Side-chain replacements in a helical minibinder against rubrerythrin

The binder covered a surface of rubrerythrin from Rhodospirillales made up of charged helical faces, an adjoining stretch rich in proline and aromatic residues, and the acidic end of the chain.

Target sequence: MRMDTVSPMDTLEDFIAHAIALEEDSAIRFDDMADALDVHQNHEVTVLFRKMAHFSRLHLAEAQKLAEGLTLPRFKPWEYKWPQAEPPETPELDATHYLMTPHHALVMALESEKRGHAYYAGLAQSHANARIRELAQEFAEEEAEHVALLEAMMAKYPAPPADWDEDMDPPVSVD

Starting binder sequence: SERERKLQQGKKEFGEKLEKMLAEAKSKKEKREILKKAREIIKNSGQPKYVRENFFRMISIFERLVAQ

Predicted structure:
Amino acid sequence: MRMDTVSPMDTLEDFIAHAIALEEDSAIRFDDMADALDVHQNHEVTVLFRKMAHFSRLHLAEAQKLAEGLTLPRFKPWEYKWPQAEPPETPELDATHYLMTPHHALVMALESEKRGHAYYAGLAQSHANARIRELAQEFAEEEAEHVALLEAMMAKYPAPPADWDEDMDPPVSVD
Amino acid sequence: SERERKLQQGKKEFGEKLEKMLAEAKSKKEKREILKKAREIIKNSGQPKYVRENFFRMISIFERLVAQ
Repeated sequence: MRMDTVSPMDTLEDFIAHAIALEEDSAIRFDDMADALDVHQNHEVTVLFRKMAHFSRLHLAEAQKLAEGLTLPRFKPWEYKWPQAEPPETPELDATHYLMTPHHALVMALESEKRGHAYYAGLAQSHANARIRELAQEFAEEEAEHVALLEAMMAKYPAPPADWDEDMDPPVSVD
Repeated sequence: SERERKLQQGKKEFGEKLEKMLAEAKSKKEKREILKKAREIIKNSGQPKYVRENFFRMISIFERLVAQ
């Protein structure tokens, strides 16, 4: 019998405690990215990120309301298990300020929201507890809306050209 | 998986050290400085991004606990 860490998603209380932590983290990260994009300008991506932080705080309040009347576990900070995936090939820039372009920030945000969606969608599909599957489905749908908003904004801010100094070339091949 | 076990063990060891340092701190300001230094250690660690992000999420939870 090998001692593994207890799954943080076995009970409804575990699920809610993790959802609270996820939404708090998301709100902070979106505000940090907005700060890095220069909050003194009415920049369209900055405004979107402030809106996303607001949505995360609304979802946090919803999770806290679900916790009313429950005794939530007090996990040590290292005991939370987040979905693990290999890092994508995105840049190493976290939420740091320098060299942050709107496109780069949107790529980071989109990847983060897609991971959140996959996390909840996986629980909705396969978790043994029916109530957790139901809540995870609702949260996954909310994450999918965030992904759609970010994808729409990304279409306005494509990657900068790799080499703007080249002469005129024919159109590149289609995908 | 072995990768996940190594990650969780590393988080536990680092987190236990942080917890002890925070318990010994005498003010919220000192606690915030400890956590700021912890972030710099992880930022400069040379670890893969998924490792660093896991540690940053752990540190963020400590920060929220300090803020109450």

The binder had 68 residues in three helices. Its first helix lay against target W78, while its third ran across target P77, Y80 and W82 and formed salt bridges with target E24, D25, E92 and R115. All structures and effects described here were computed, and none was confirmed by experiment. Each design was made from, and compared with, the best one so far, called the template.

1. The first design combined M21->E in helix 1 with K43->R in helix 2, where neither original residue had a stable contact with the target. The predicted effect was a tighter hold, and this design became the template. Binder E21 stayed out of contact, whereas R43 formed a salt bridge with target D94, against which binder F56 now also rested. The longer reach of arginine may have helped, although the two replacements were not separated.

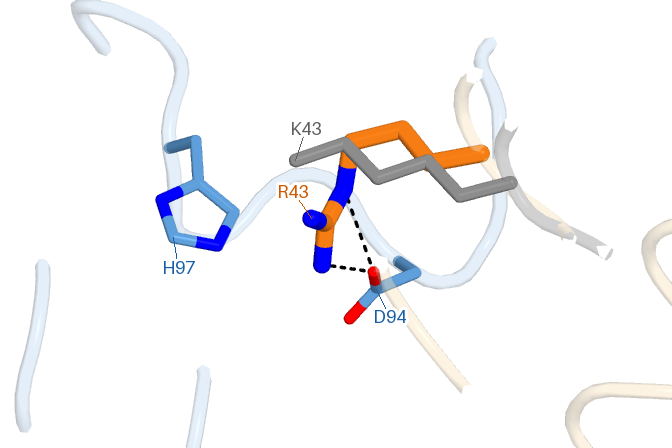
K43->R is shown near target D94 and H97, with the old side chain gray, the new one orange and target residues blue. In every panel, a dashed line is a polar contact in that particular model; the text follows the consensus of the predictions, so the two can differ.

2. R3->Q altered a residue then without lasting contact, and R64->Y one that formed a salt bridge with target E24. With both applied, predicted binding was reduced, and the template was kept. Binder Y64 lay against target E24 and hydrogen-bonded to it, Q3 stayed free, and F56 left target D94. A neutral hydrogen bond may have been a poor substitute for the charge pair.

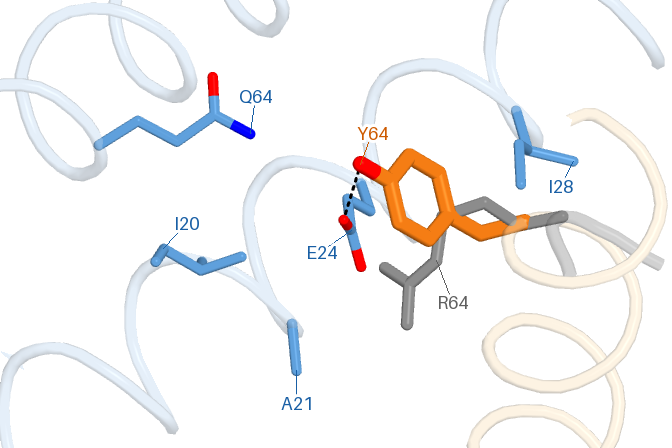
R64->Y is shown with target I20, A21, E24 and I28.

3. K11->E replaced a lysine that lay against target W78 and hydrogen-bonded to the backbone of target Y80, and I61->V shortened a side chain resting on target P77, Y80 and W82. The pair was a predicted improvement and was carried forward. Binder V61 kept all three partners, while E11 only grazed the two tryptophans. The binder shifted, gaining contacts with target M108, P88 and R29 and losing those with D94, T90 and E92. The smaller valine perhaps allowed better seating, but either replacement could have been responsible.

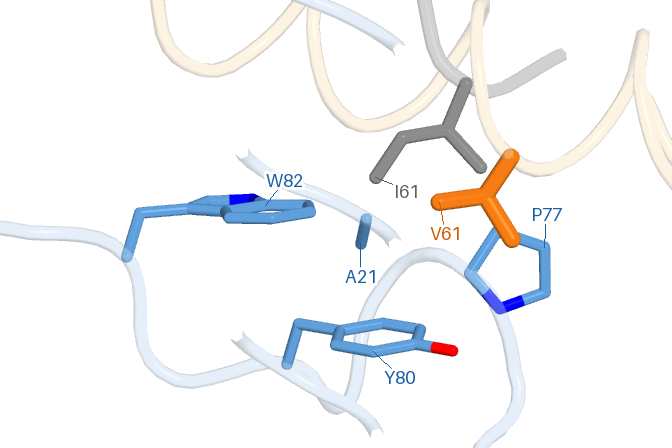
I61->V is shown among target A21, P77, Y80 and W82.

4. E40->D changed a helix 2 residue with no settled partner, and P48->V a loop residue that brushed target E92. Predicted binding afterwards was tentatively reduced, so neither was retained. Binder D40 made no lasting contact, V48 grazed target D94, and E53 lost its hydrogen bond to target S112. Aspartate favors helices less than glutamate, and proline stiffens loops, so the cost may have arisen within the binder.

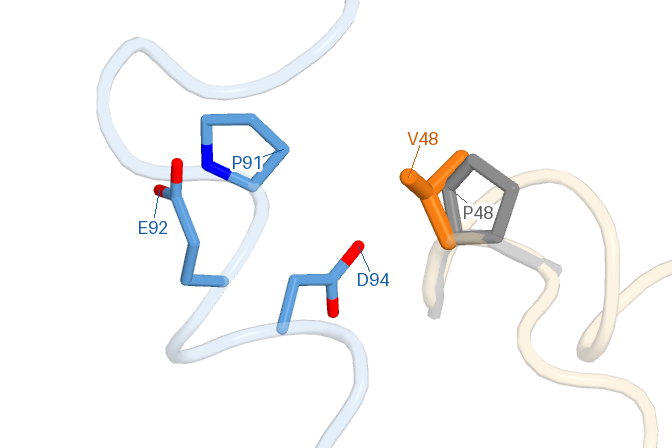
P48->V is shown near target P91, E92 and D94.

5. R43->N removed an arginine that by now lay against target D175, and N44->D changed its neighbor, which had no regular contact. The modelled hold loosened greatly, and the template stood. Neither new residue engaged the target, and binder K49 and R57 lost contact with target M108 and L22, respectively. Removing a positive charge and adding a negative one probably suited this acidic region poorly.

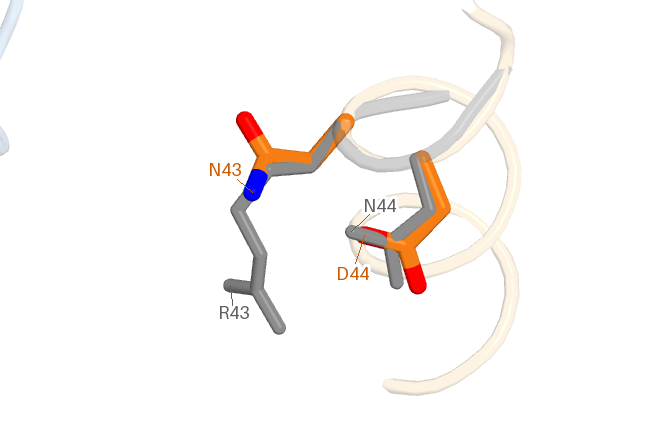
R43->N and N44->D are shown with the old binder laid onto the new pose and no target residue near enough to draw.

6. R57->Y was paired with R64->G. Binder R57 had lain against target L22, W82 and P83 and formed a salt bridge with D25, though near the like charge of R115; binder R64 had paired with target E24 and hydrogen-bonded to Y80. The predicted hold was far looser, and the design was dropped. The binder could not be placed reliably, so its new contacts were unknown. Removing two salt-bridging residues and putting glycine in a helix could both have contributed.

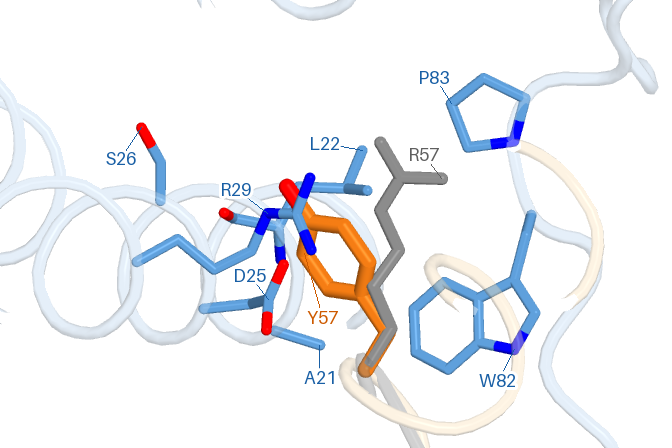
R57->Y is shown on the template's pose, near target L22, D25, W82 and P83.

7. R57->Y was next combined with K12->E, at a lysine that lay against target W78. With these applied, binding was expected to be greatly reduced, and the template remained. Again no dependable placement emerged, this time with binder R64 intact. Suspicion therefore fell on the shared tyrosine, which cannot balance the charge of target D25, although it was never tested alone.

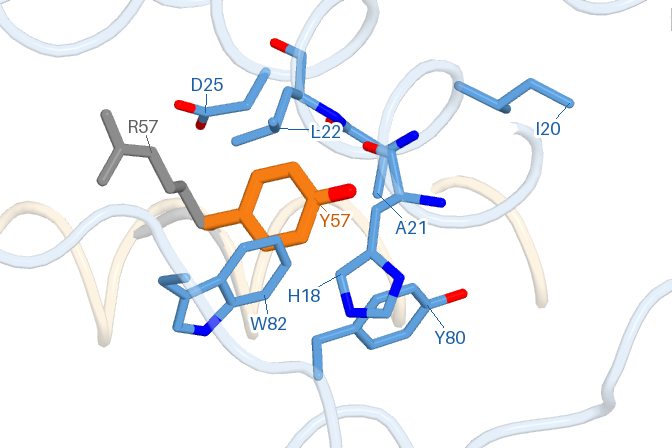
R57->Y is shown on the template's pose, beside target A21, L22, D25, Y80 and W82.

8. R3->M replaced an arginine that in this template paired with target E86 and touched P87, and P48->K replaced the proline skimming target E92. In the prediction this was a neutral change, and it was not adopted. Binder M3 had no persistent contact, and K48 only brushed target D94. The salt bridge seemed dispensable, unless the lysine made up for it, and the loop evidently tolerated losing its proline.

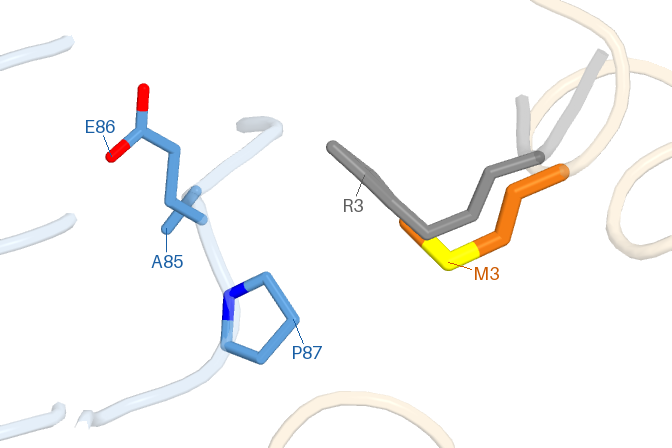
R3->M is shown near target A85, E86 and P87.

9. E16->M was made alone, at a helix 1 glutamate lying against target W78. Computed binding was tentatively improved, and this design became the template. Binder M16 rested on the same tryptophan, with no change of partner. A flexible, nonpolar side chain probably suited the indole ring better than a carboxylate, which is costly to shield from water.

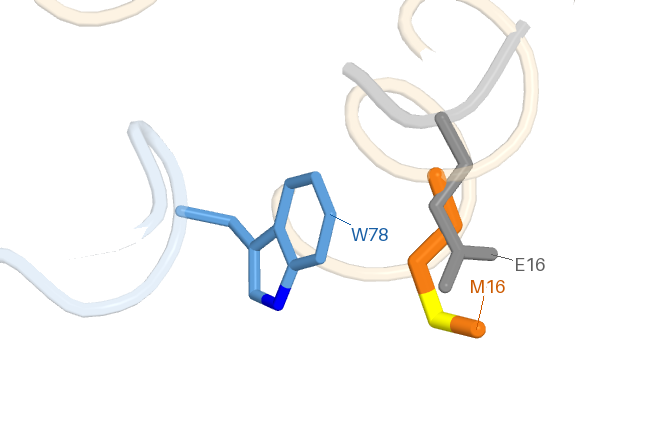
E16->M is shown beside target W78.

10. E53->Y replaced a helix 3 glutamate that hydrogen-bonded to target S112 and formed a salt bridge with R115. The predicted hold loosened sharply, and the glutamate was kept. Binder Y53 made only glancing contact with target T90 and R115; the binder shifted, and its R39 and R43 lost their salt bridges to target D175. A bulky neutral ring apparently could not stand in for a carboxylate serving two polar partners.

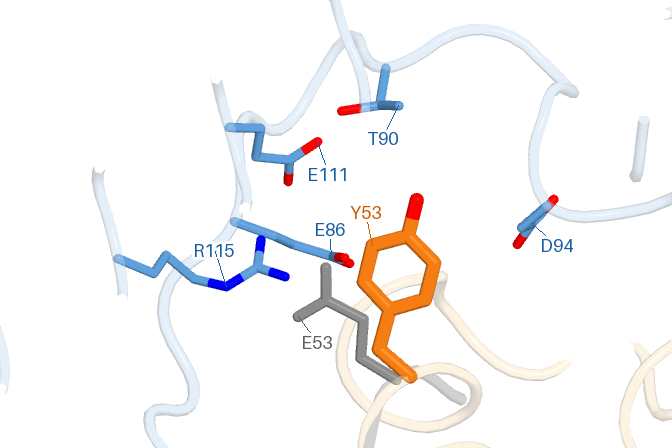
E53->Y is shown near target T90, D94, E111 and R115, with the old binder laid onto the new pose.

11. L7->V changed a residue that grazed target A85, and R57->Q the arginine spanning target L22, D25, W82 and P83. The modelled hold was much looser, leaving the template in place. Binder V7 had no stable contact, and Q57 retained only target W82. The binder moved, giving up its salt bridges to target D175 and forming others with D94 and E92. As with tyrosine, the missing charge at position 57 was a likely cause, though the valine could have contributed.

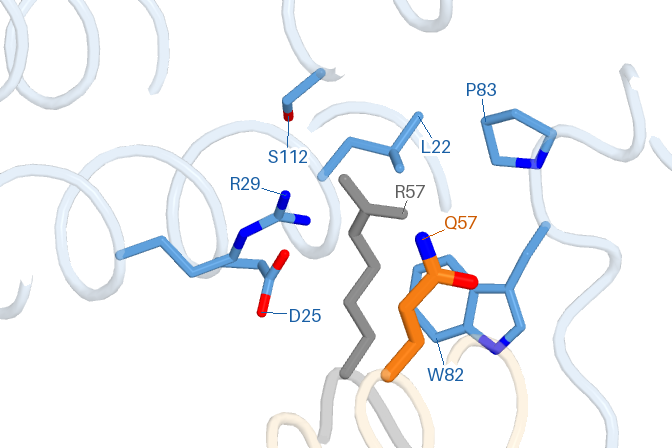
R57->Q is shown with target L22, D25, W82 and P83.

12. R39->L and R43->H replaced two arginines that both formed salt bridges with target D175, the second also hydrogen-bonding to target S173. With both applied, predicted binding fell steeply, and they were discarded. Neither new side chain held on to the target, and binder F56 and S60 lost their contacts with target D175 and D25, respectively. The acidic chain end presumably needed long, positively charged partners.

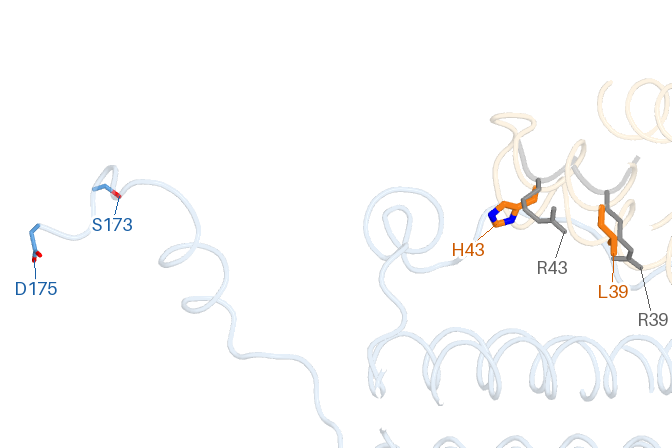
R39->L and R43->H are shown near target S173 and D175.

13. V61->F enlarged the binder residue seated against target P77, Y80 and W82. This was a large predicted setback, and valine stayed. Binder F61 kept the first two partners but lost target W82, and the binder shifted, breaking the salt bridge from its R39 to target D175. The site had accommodated isoleucine and valine, so the ring was probably too bulky.

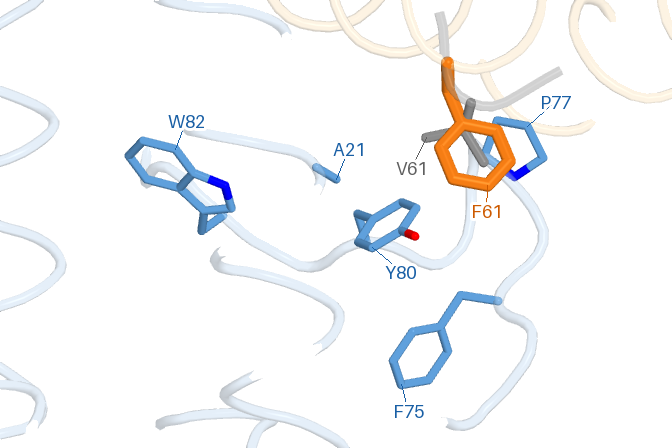
V61->F is shown among target A21, F75, P77, Y80 and W82.

14. R39->H changed just one of the arginines paired with target D175. Predicted binding, though tentative, was greatly reduced, and the template was retained. Binder H39 made no lasting contact, the pose moved, and R43 lost its own bridge to target D175. Histidine is shorter and mostly uncharged, and the result suggested that the two arginines held the chain end together.

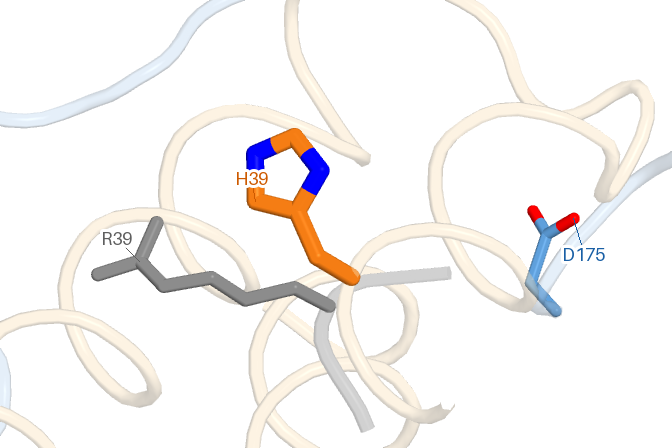
R39->H is shown near target D175.

15. R43->K replaced the arginine engaging target S173 and D175, and R64->A the one paired with target E24. The computed hold loosened considerably, so neither was kept. Binder K43 merely brushed target T96, A64 scarcely reached target E24, and the binder shifted, with R39 losing target D175. Positive charge alone may not have sufficed at position 43, but the lost bridge at position 64 could equally have explained the result.

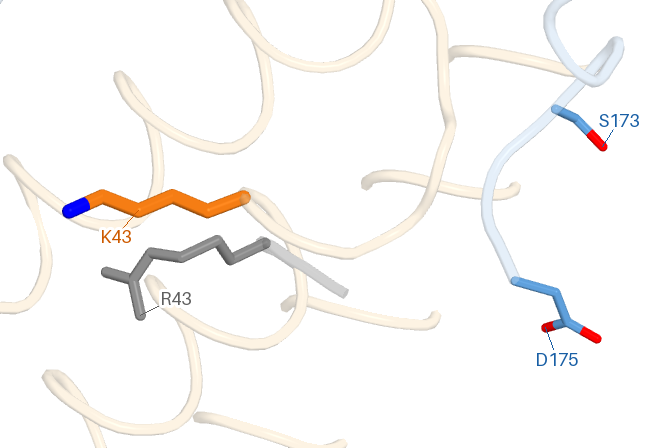
R43->K is shown near target S173 and D175.

16. M58->L changed a helix 3 methionine lying against target P77 and W78. The predicted hold was far looser, and methionine was retained. Binder L58 touched the same two residues, yet both salt bridges to target D175 disappeared. The local contacts did not explain this, although branched leucine may have fitted less closely than the flexible methionine.

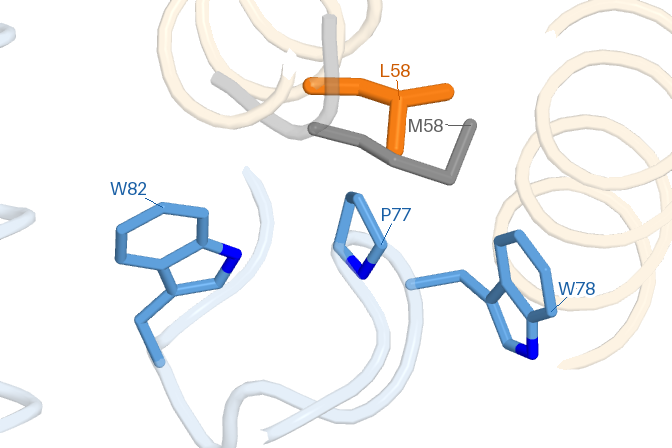
M58->L is shown with target P77, W78 and W82.

17. F62->M replaced a phenylalanine that also rested on target P77 and W78. With it applied, binding was expected to be much reduced, and the template stood. Binder M62 kept both partners, but R43 lost target D175 and N54 lost its hydrogen bond to the backbone of target P83. A flat aromatic face probably complemented the proline and tryptophan rings better than a thin chain.

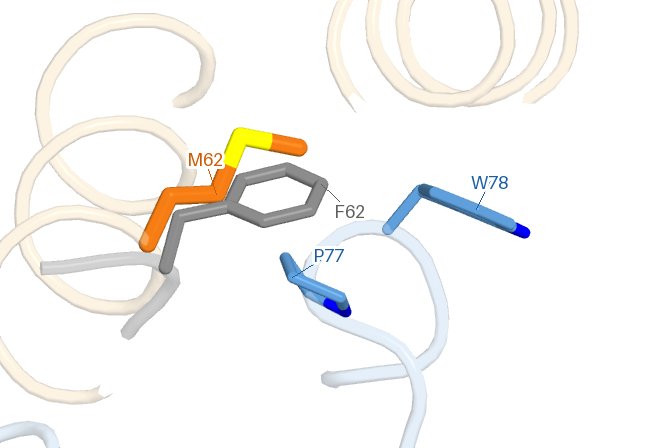
F62->M is shown against target P77 and W78.

18. E19->Q removed the charge from a helix 1 residue that formed a salt bridge with target K76 and lay against W78. This was a major predicted setback and was not adopted. Binder Q19 kept only the tryptophan, and K49 and Y50 lost contact with target M108 and E86, respectively. Because glutamine is nearly the same shape as glutamate, the lost charge was the likeliest cause.

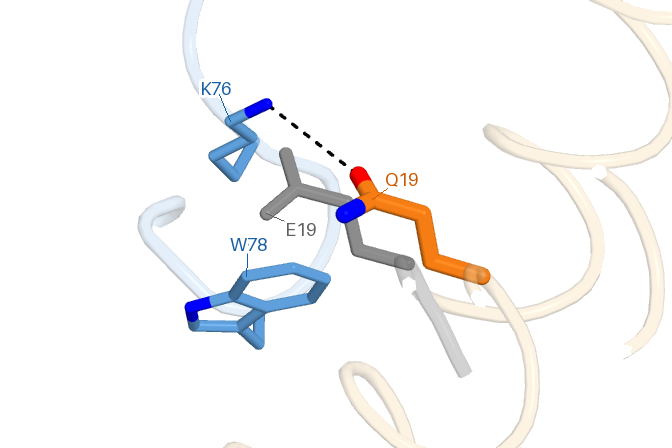
E19->Q is shown with target K76 and W78.

The best design overall was design 9, which carried K11->E, E16->M, M21->E, K43->R and I61->V. Its predicted binding was far better than that of the starting binder, and its interface was modelled with confidence.

Final binder sequence: SERERKLQQGEKEFGMKLEKELAEAKSKKEKREILKKAREIIRNSGQPKYVRENFFRMISVFERLVAQ

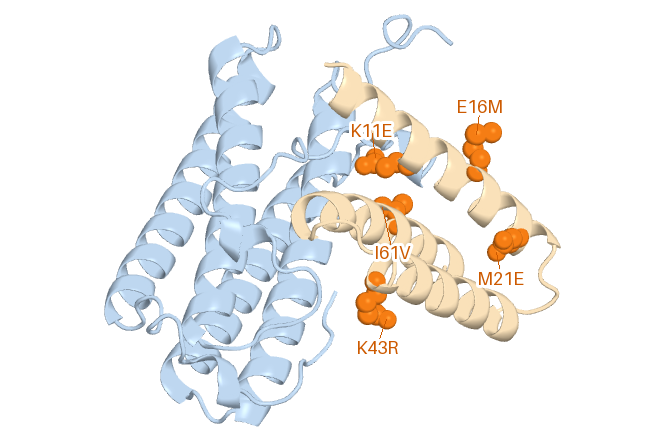
The final complex is shown with the target pale blue, the binder pale orange and the side chains that differ from the start as orange spheres.

Taken together, the predictions favored a closely fitted nonpolar center on target P77, W78, Y80 and W82. This meant methionine at binder positions 16 and 58, phenylalanine at 62 and a small branched residue such as valine at 61. Around that center they favored complementary charges: binder E19 for target K76, E53 for target S112 and R115, R57 for target D25, R64 for target E24, and R39 with R43 for target D175. The evidence was most direct for binder positions 16, 19, 39, 53, 58, 61 and 62, each changed alone, whereas 43, 57 and 64 were changed only alongside others. Positions 3 and 48 appeared more tolerant. The predictions argued against neutralizing the charged anchors, placing large rings at 53, 57 or 61, and assuming that one nonpolar side chain could replace another at 58 or 62.